# Shaping a minibinder against phytoene synthase

The target is a phytoene synthase from Sphingomonadales. Its binding site is mostly helical and brings together stretches from near both ends of the chain.

Target sequence: MKEENTVPLPHLLRLALSYAPHLSRDLFASLFALDTKFAGIIRQSREPMLAQMRLAWWRETLEKPVQNQPSGDLLLATLAPWEGEEAALCGLAAGWEQLLAEPILEEKEIQAFAAARGECFAALARLTGLSAYAETARTAGALWALADLAQGLSDTQERTTVHAIMNRTQMPRQRLPRTLRPLTILAGLARRSIAKGEGALLVKPTDMIVAIRLGLIGR

Starting binder, 64 residues: MRRRGRDDERDERERLAEERLREIAAVILEVFFKEFPNASPKDRLLVMFAVALSYFYMRRRYRR

Co-folded model of the target and the binder:
């Protein structure tokens, strides 16, 4: 299990994280690292059963009291700020397990995955004193989860299902505060992707300008 | 008591803020060039200009 915590973040997550203020930076960093770890488990496992076993290990580990978790795992150590919201991280592992469904992903698995990622952002909002924004954060995170999932899917039917869910997802009009700026960037690019009918969050070089604007002023 | 070390605390805060602003700019440029290595000269100029504006906008807000 050595060196598992050194997987580099996807470029968009690195960009979003760079805009995190001090109060939320460690929460976003550890969440993104954990999420990237789970994505890697699915991408690198040749057998769905092996991916399932590895994700189940994380889900079961995150259910345990901290004193019962393995010592020395660097990623687990970064999750200490999540005290009180461990259930959201456990749920994230369970959400990634949904993506192992065969023969294809259906609406229920896709919705469960998006809800699990969304709940992590709701939990992050609560941990930073922003409970009034938790529902908006949940929906923003779910929308980003769907957009991110769609760009990784090769099956046309699965992509169509994801896009249908995205198109009927209603974003609250409430704006997210600066503490949640990384989520504002991710969700803002996701909303733009829907409006343009595109399959990726960064398509043209000028989309970087949109990301910068979202990071700088939050809209 | 809160005034003791005010200049030292301000200098340290400004240094950390400058480091953060440079870090943001560096990450944006790294991401841009890795994602869009074949961007047109026009698009490269626009993104670099946006990065510069973002840096100075944030620097100005910090100084207030």
């Amino acid at each position: 299990m050595k060196e598992e915590n050194t997987v580099p973040l996807p470029h968009l997550l690195r960009l979003a994280l760079s805009y995190a203020p001090h109060l939320s930076r460690d929460l976003f960093a550890s969440l993104f690292a954990l999420d990237t770890k789970f994505a890697g488990i699915i991408r690198q496992s040749r057998e769905p059963m092996l991916a399932q076993m590895r994700l189940a290990w994380w889900r079961e580990t995150l259910e345990k009291p901290v004193q019962n978790q393995p010592s020395g795992d660097l990623l687990l150590a970064t999750l200490a700020p999540w005290e009180g919201e461990e259930a959201a991280l456990c749920g994230l592992a369970a959400g990634w397990e949904q993506l192992l469904a065969e023969p294809i992903l259906e609406e229920k698995e896709i919705q469960a995955f998006a809800a699990a990622r969304g709940e992590c952002f709701a939990a992050l909002a609560r941990l930073t004193g922003l409970s009034a924004y938790a529902e908006t954060a949940r929906t923003a995170g779910a929308l980003w989860a769907l957009a991110d999932l769609a760009q990784g899917l090769s099956d046309t039917q699965e992509r169509t299902t994801v896009h249908a869910i995205m198109n009927r997802t209603q974003m609250p009009r409430q704006r997210l505060p600066r503490t949640l700026r990384p989520l504002t960037i991710l969700a803002g690019l996701a909303r733009r992707s829907i409006a343009k009918g595109e399959g990726a969050l960064l398509v043209k070089p000028t989309d970087m300008i949109v990301a910068i604007r979202l990071g700088l002023i939050g809209r | 008591m809160r005034r003791r070390g005010r200049d030292d605390e301000r200098d340290e805060r400004e240094r950390l803020a400058e480091e953060r602003l440079r870090e943001i700019a560096a990450v944006i440029l790294e991401v841009f060039f890795k994602e869009f290595p074949n961007a047109s000269p026009k698009d490269r100029l626009l993104v670099m200009f946006a990065v510069a504006l973002s840096y100075f906008y944030m620097r100005r807000r910090y100084r207030r």

The binder's first helix lies along the target between His11 and Arg25. Its connecting loop meets target Leu202 to Pro205, and its second helix runs past Met208, Ile209 and Leu216. All structures and effects on binding here come from computation, not experiment. Each design is compared with the parent sequence, meaning the best one so far.

## 1. Val31 to Glu

If Val31 becomes Glu, the parent sequence is predicted to remain by far the better binder. Val31, on the first helix, nestles against target His11, Leu15 and Met208. With Glu, the binder cannot be placed reliably, plausibly because burying a charge beside Leu and Met is costly.

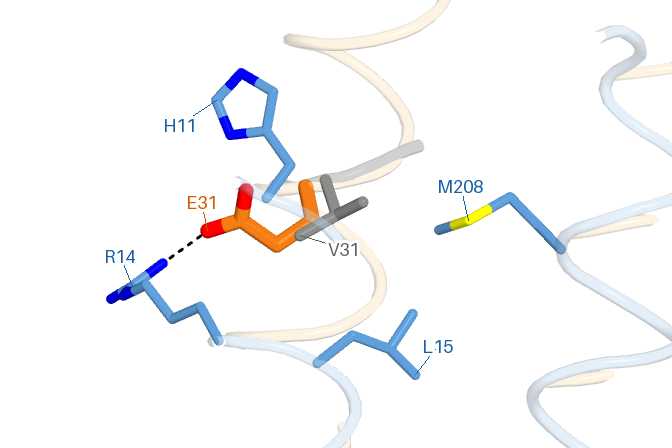
Val31 to Glu, with the old side chain gray, the new one orange, and target His11, Arg14, Leu15 and Met208 blue. In every panel, a dashed line is a polar contact in that particular model; some don't hold up in repeat predictions, and the text doesn't count them.

## 2. Phe36 to Asp

The computed effect of Phe36 to Asp on binding is strongly negative. This loop residue spreads its ring across target Leu202, Val203, Lys204, Pro205 and Met208. Short, charged Asp probably cannot cover that largely nonpolar surface, and no dependable binding arrangement emerges.

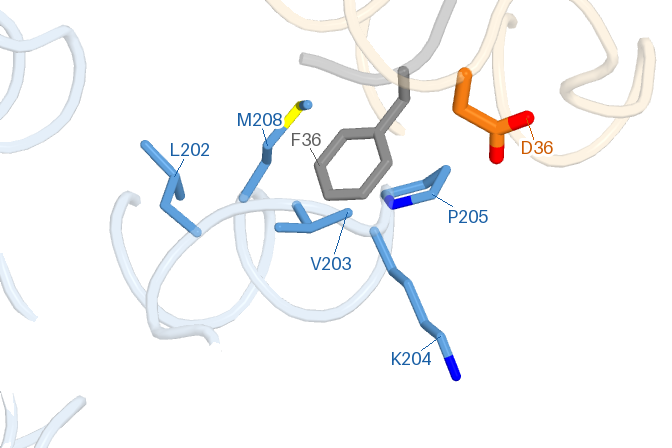
Phe36 to Asp beside target Leu202 through Pro205 and Met208.

## 3. Phe36 to Leu and Val47 to Leu

In the modelling, Phe36 to Leu with Val47 to Leu appears to compromise binding. Leu36 holds none of the ring's contacts steadily, while Leu47, on the second helix, still meets target Met208 and Ile209. The binder shifts: its Glu23 gains a salt bridge to target Arg14, and its Ile28 leaves target Tyr19 and Ile212. The lost ring is the likelier cause, though neither substitution is isolated.

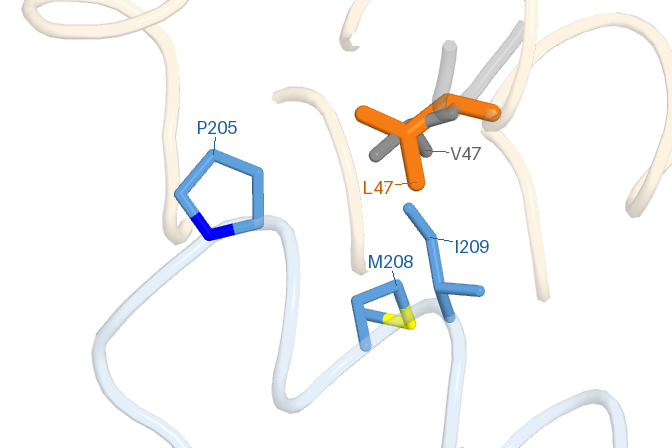
Val47 to Leu near target Pro205, Met208 and Ile209.

## 4. Ser54 to Trp

Change Ser54 to Trp, and the parent sequence is expected to stay the better binder. Ser54, on the second helix, touches target Leu216. Trp also reaches Tyr19 and Ile212, and binder Ile28 picks up target Leu15. The contacts do not explain the decline, but they show that touching more of the target need not help.

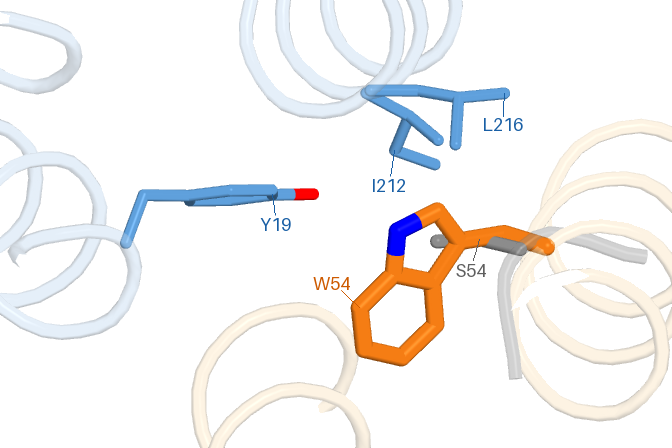
Ser54 to Trp with target Tyr19, Ile212 and Leu216.

## 5. Phe36 to Val

Phe36 to Val has a negative effect on predicted binding. Val keeps target Val203, Lys204 and Pro205 but falls short of Leu202 and Met208. Binder Ala39 also loses target Pro205, and binder Val47 trades Ile209 for that proline. Being hydrophobic seems insufficient here without the ring's reach.

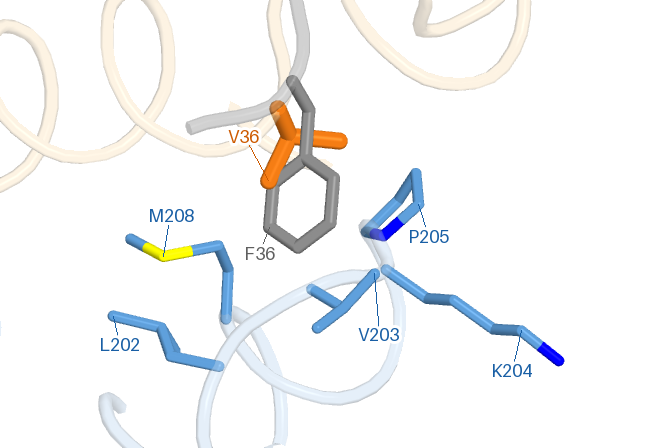
Phe36 to Val beside target Leu202 through Pro205 and Met208.

## 6. Phe36 to Tyr and Ser54 to Trp

By the calculations, Phe36 to Tyr with Ser54 to Trp appears to compromise binding severely. Tyr retains the ring's contacts and adds hydrogen bonds to the backbone of target Leu202 and Lys204, while Trp54 adds target Ile212 to its Leu216 contact. Trp54 alone costs less, which suggests Tyr adds to the damage. Perhaps the new bonds do not repay stripping water from its hydroxyl.

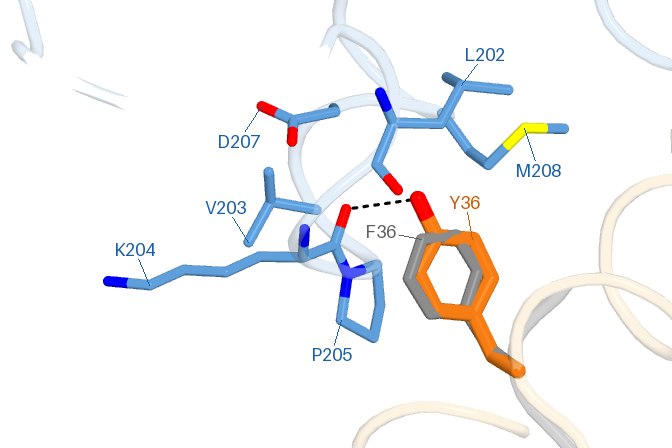
Phe36 to Tyr beside target Leu202 through Pro205, Asp207 and Met208.

## 7. Val31 to Gln

If Val31 becomes Gln, the parent sequence is predicted to bind far better than the new design. Valine's fit against target His11, Leu15 and Met208 again gives way to an uncertain placement. Gln is neutral, so length or polarity would explain both substitutions better than charge alone.

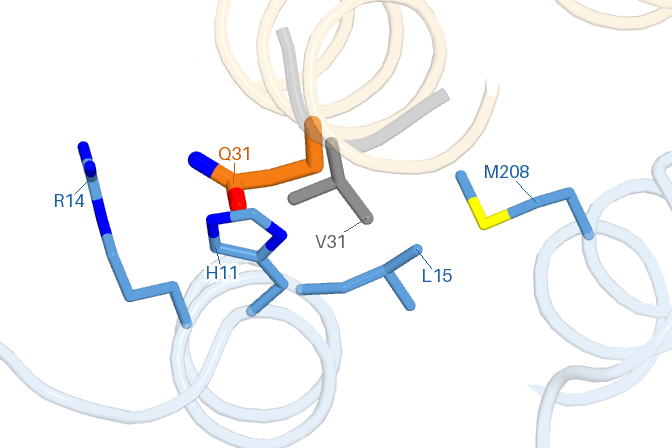
Val31 to Gln among target His11, Arg14, Leu15 and Met208.

## 8. Lys34 to Ser and Phe36 to Val

The modelled effect of Lys34 to Ser with Phe36 to Val on binding is negative. Lys34, late in the first helix, leans on target His11, which Ser only grazes. Of the ring's target partners, Val36 keeps just Lys204 and Pro205. Val36 is already unfavorable alone, so the serine's share is unclear.

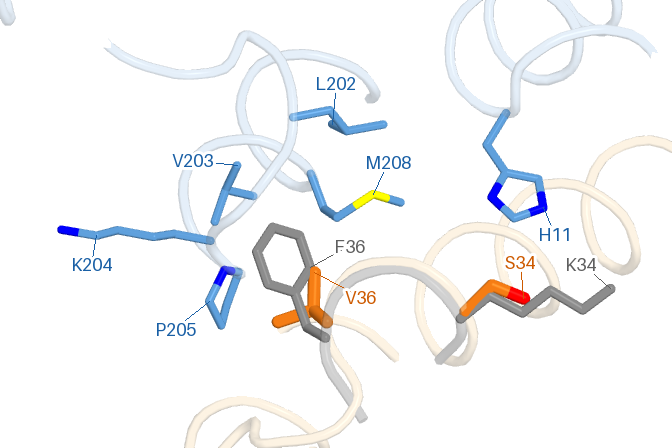
Lys34 to Ser and Phe36 to Val with target His11, Leu202 through Pro205 and Met208.

## 9. Ile28 to Asn

In the modelling, Ile28 to Asn appears to boost binding. Ile28, on the first helix, makes nonpolar contact with target Tyr19 and Ile212. Asn gives up Ile212 but stays against Tyr19 and now hydrogen bonds to it, while binder Leu46 gains target Ile209. The amide likely works because it has a polar partner within reach. This design becomes the parent sequence.

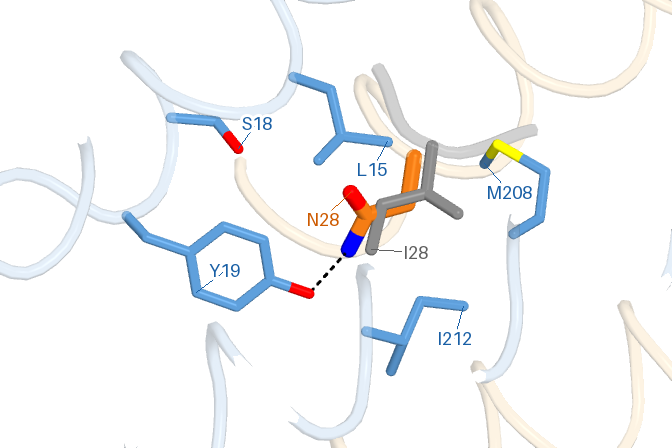
Ile28 to Asn among target Leu15, Ser18, Tyr19, Met208 and Ile212.

## 10. Phe32 to Val

Change Phe32 to Val, and the parent sequence is expected to remain much the stronger binder. From the first helix, Phe32 spans target Pro205 and Met208, whereas Val reaches only Met208. Binder Ala39 loses Pro205 too. New contacts from binder Asn28 to Met208 and Val47 to Pro205 apparently cannot replace the ring.

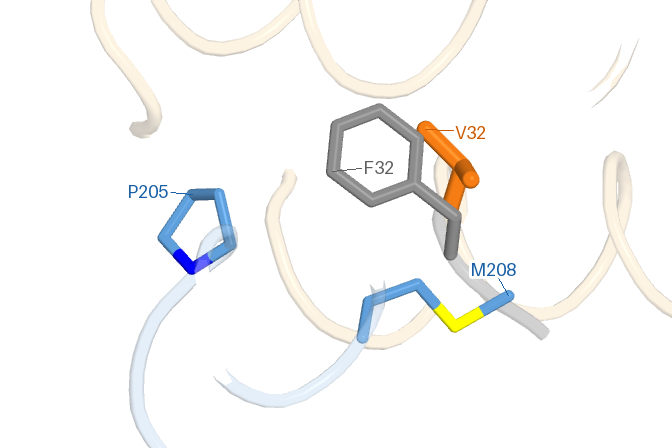
Phe32 to Val next to target Pro205 and Met208.

## 11. Arg20 to Leu and Phe36 to Gln

Together, Arg20 to Leu and Phe36 to Gln have a strongly negative effect on predicted binding. Arg20, on the first helix, hydrogen bonds to the backbone of target Ser18 and Ala20. Leu cannot, and merely brushes Arg25. Gln36 bonds to the backbone of target Val203 and Lys204 but loses Leu202 and Met208, and binder Val31 also leaves Met208. Either substitution, or both, could be responsible.

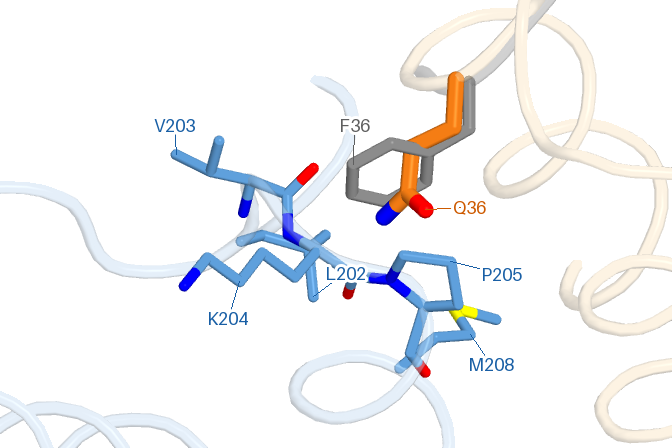
Phe36 to Gln beside target Leu202 through Pro205 and Met208.

## 12. Ile24 to Val

By the calculations, Ile24 to Val appears neutral for binding. Ile24, on the first helix, rests against target Tyr19, and Val keeps that contact while also touching Ser18. The smaller branched side chain seems sufficient, but the parent sequence keeps Ile.

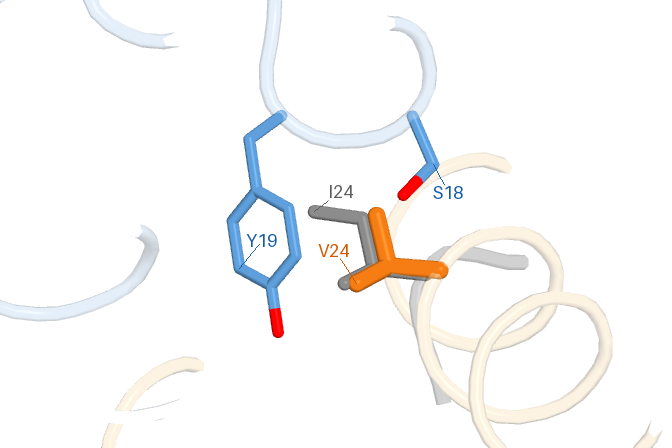
Ile24 to Val next to target Ser18 and Tyr19.

## 13. Arg20 to Glu and Phe36 to Pro

If Arg20 to Glu and Phe36 to Pro both go ahead, the parent sequence is predicted to be the far better binder. No trustworthy complex results, so new contacts cannot be read. Glu might complement target Arg25, but cannot donate arginine's hydrogen bonds to the target backbone. Pro removes the aromatic ring and constrains the loop, which could be damaging enough by itself.

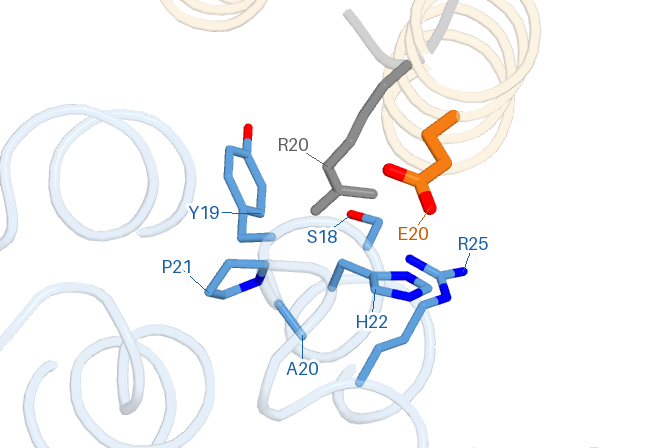
Arg20 to Glu near target Ser18 through His22 and Arg25.

## 14. Arg20 to His and Ser54 to Gly

The computed effect of Arg20 to His with Ser54 to Gly on binding is positive. His20 preserves the hydrogen bonds to the backbone of target Ser18 and Ala20. It also bonds to target Arg25, where Arg20 puts like charges close together. Gly54 only skims target Leu216, and binder Tyr57 loosens from it too. Elsewhere, binder Asn28 and Tyr62 gain hydrogen bonds to target Ser18 and Arg178, respectively.

Relief of repulsion is a reasonable explanation, but neither substitution is tested alone. Both are carried into the parent sequence, joining Asn28.

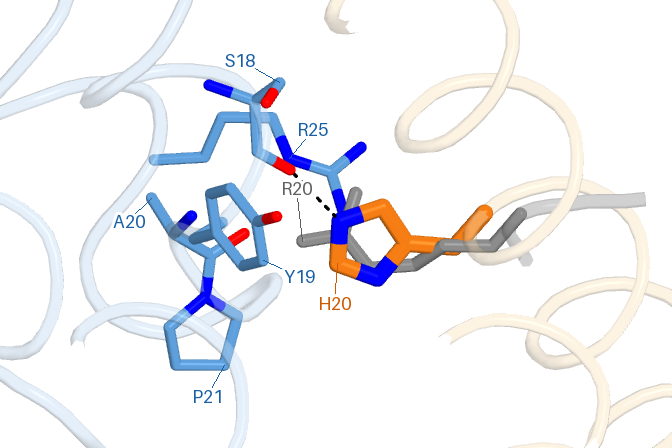
Arg20 to His near target Ser18 through Pro21 and Arg25.

## 15. Ile24 to Tyr and Val31 to Leu

In the modelling, Ile24 to Tyr with Val31 to Leu appears to weaken binding. Tyr24 keeps target Tyr19 but loses Ser18, while Leu31 retains valine's partners. Despite some gains elsewhere, binder His20 loses its bond to target Ala20, Phe36 leaves target Met208, and Ala39 leaves target Pro205. Extra bulk at either position may nudge these neighbors out of place.

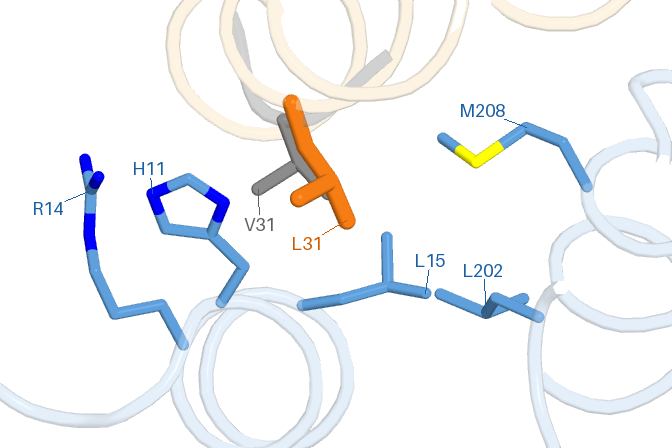
Val31 to Leu among target His11, Arg14, Leu15, Leu202 and Met208.

## 16. Asn38 to Asp

Change Asn38 to Asp, and the design is expected to match the parent sequence as a binder. Neither side chain at this loop position engages the target steadily, which probably explains why the added charge matters little. Asn stays.

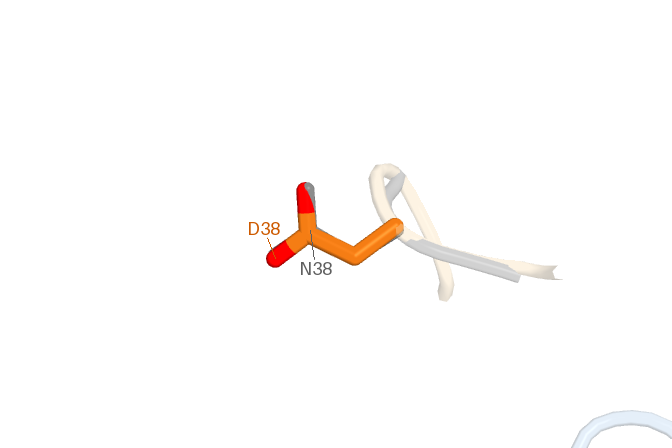
Asn38 to Asp, with no target residue close enough to draw.

## 17. Tyr57 to Phe

The predicted effect of Tyr57 to Phe on binding is neutral. Tyr57, on the second helix, now hardly reaches target Leu216, and Phe makes no lasting contact. The hydroxyl seems dispensable, and the parent sequence is unchanged.

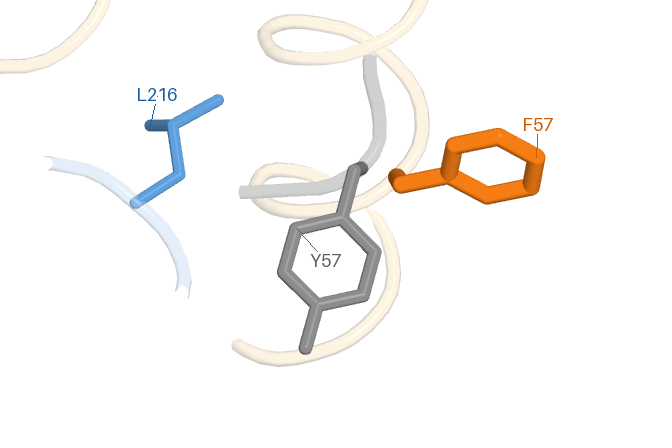
Tyr57 to Phe near target Leu216.

## What this target wants from a binder

The best design is number 14, carrying Arg20 to His, Ile28 to Asn and Ser54 to Gly. It is predicted to bind better than the start, with a confidently modelled interface.

Final sequence: MRRRGRDDERDERERLAEEHLREIAAVNLEVFFKEFPNASPKDRLLVMFAVALGYFYMRRRYRR

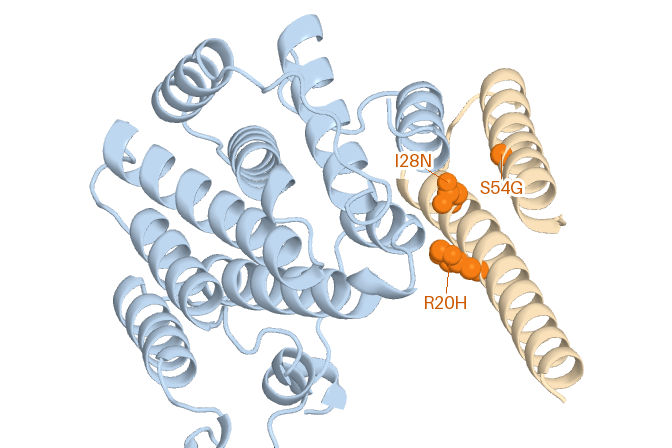
The final complex, with the target pale blue, the binder pale orange and the side chains that differ from the start as orange spheres.

The predictions favor a nonpolar core of binder Val31, Phe32 and Phe36 around target Leu15, Pro205 and Met208. Position 31 seems to need a compact hydrophobic side chain, and positions 32 and 36 the reach of Phe.

Beside that core, they favor hydrogen bonding: binder Asn28 facing target Ser18 and Tyr19, and His20, tested only alongside Gly54, facing the target backbone and Arg25. Binder Glu30 pairs with target Arg14 and Glu35 with target His11, though neither is tested. Val at 24, Asp at 38 and Phe at 57 are tolerated.

They argue against long polar residues at 31, shrinking Phe32, Trp at 54 and enlarging 24 and 31 together. They also favor leaving Phe36 alone, since every design replacing it fares worse, even with Tyr.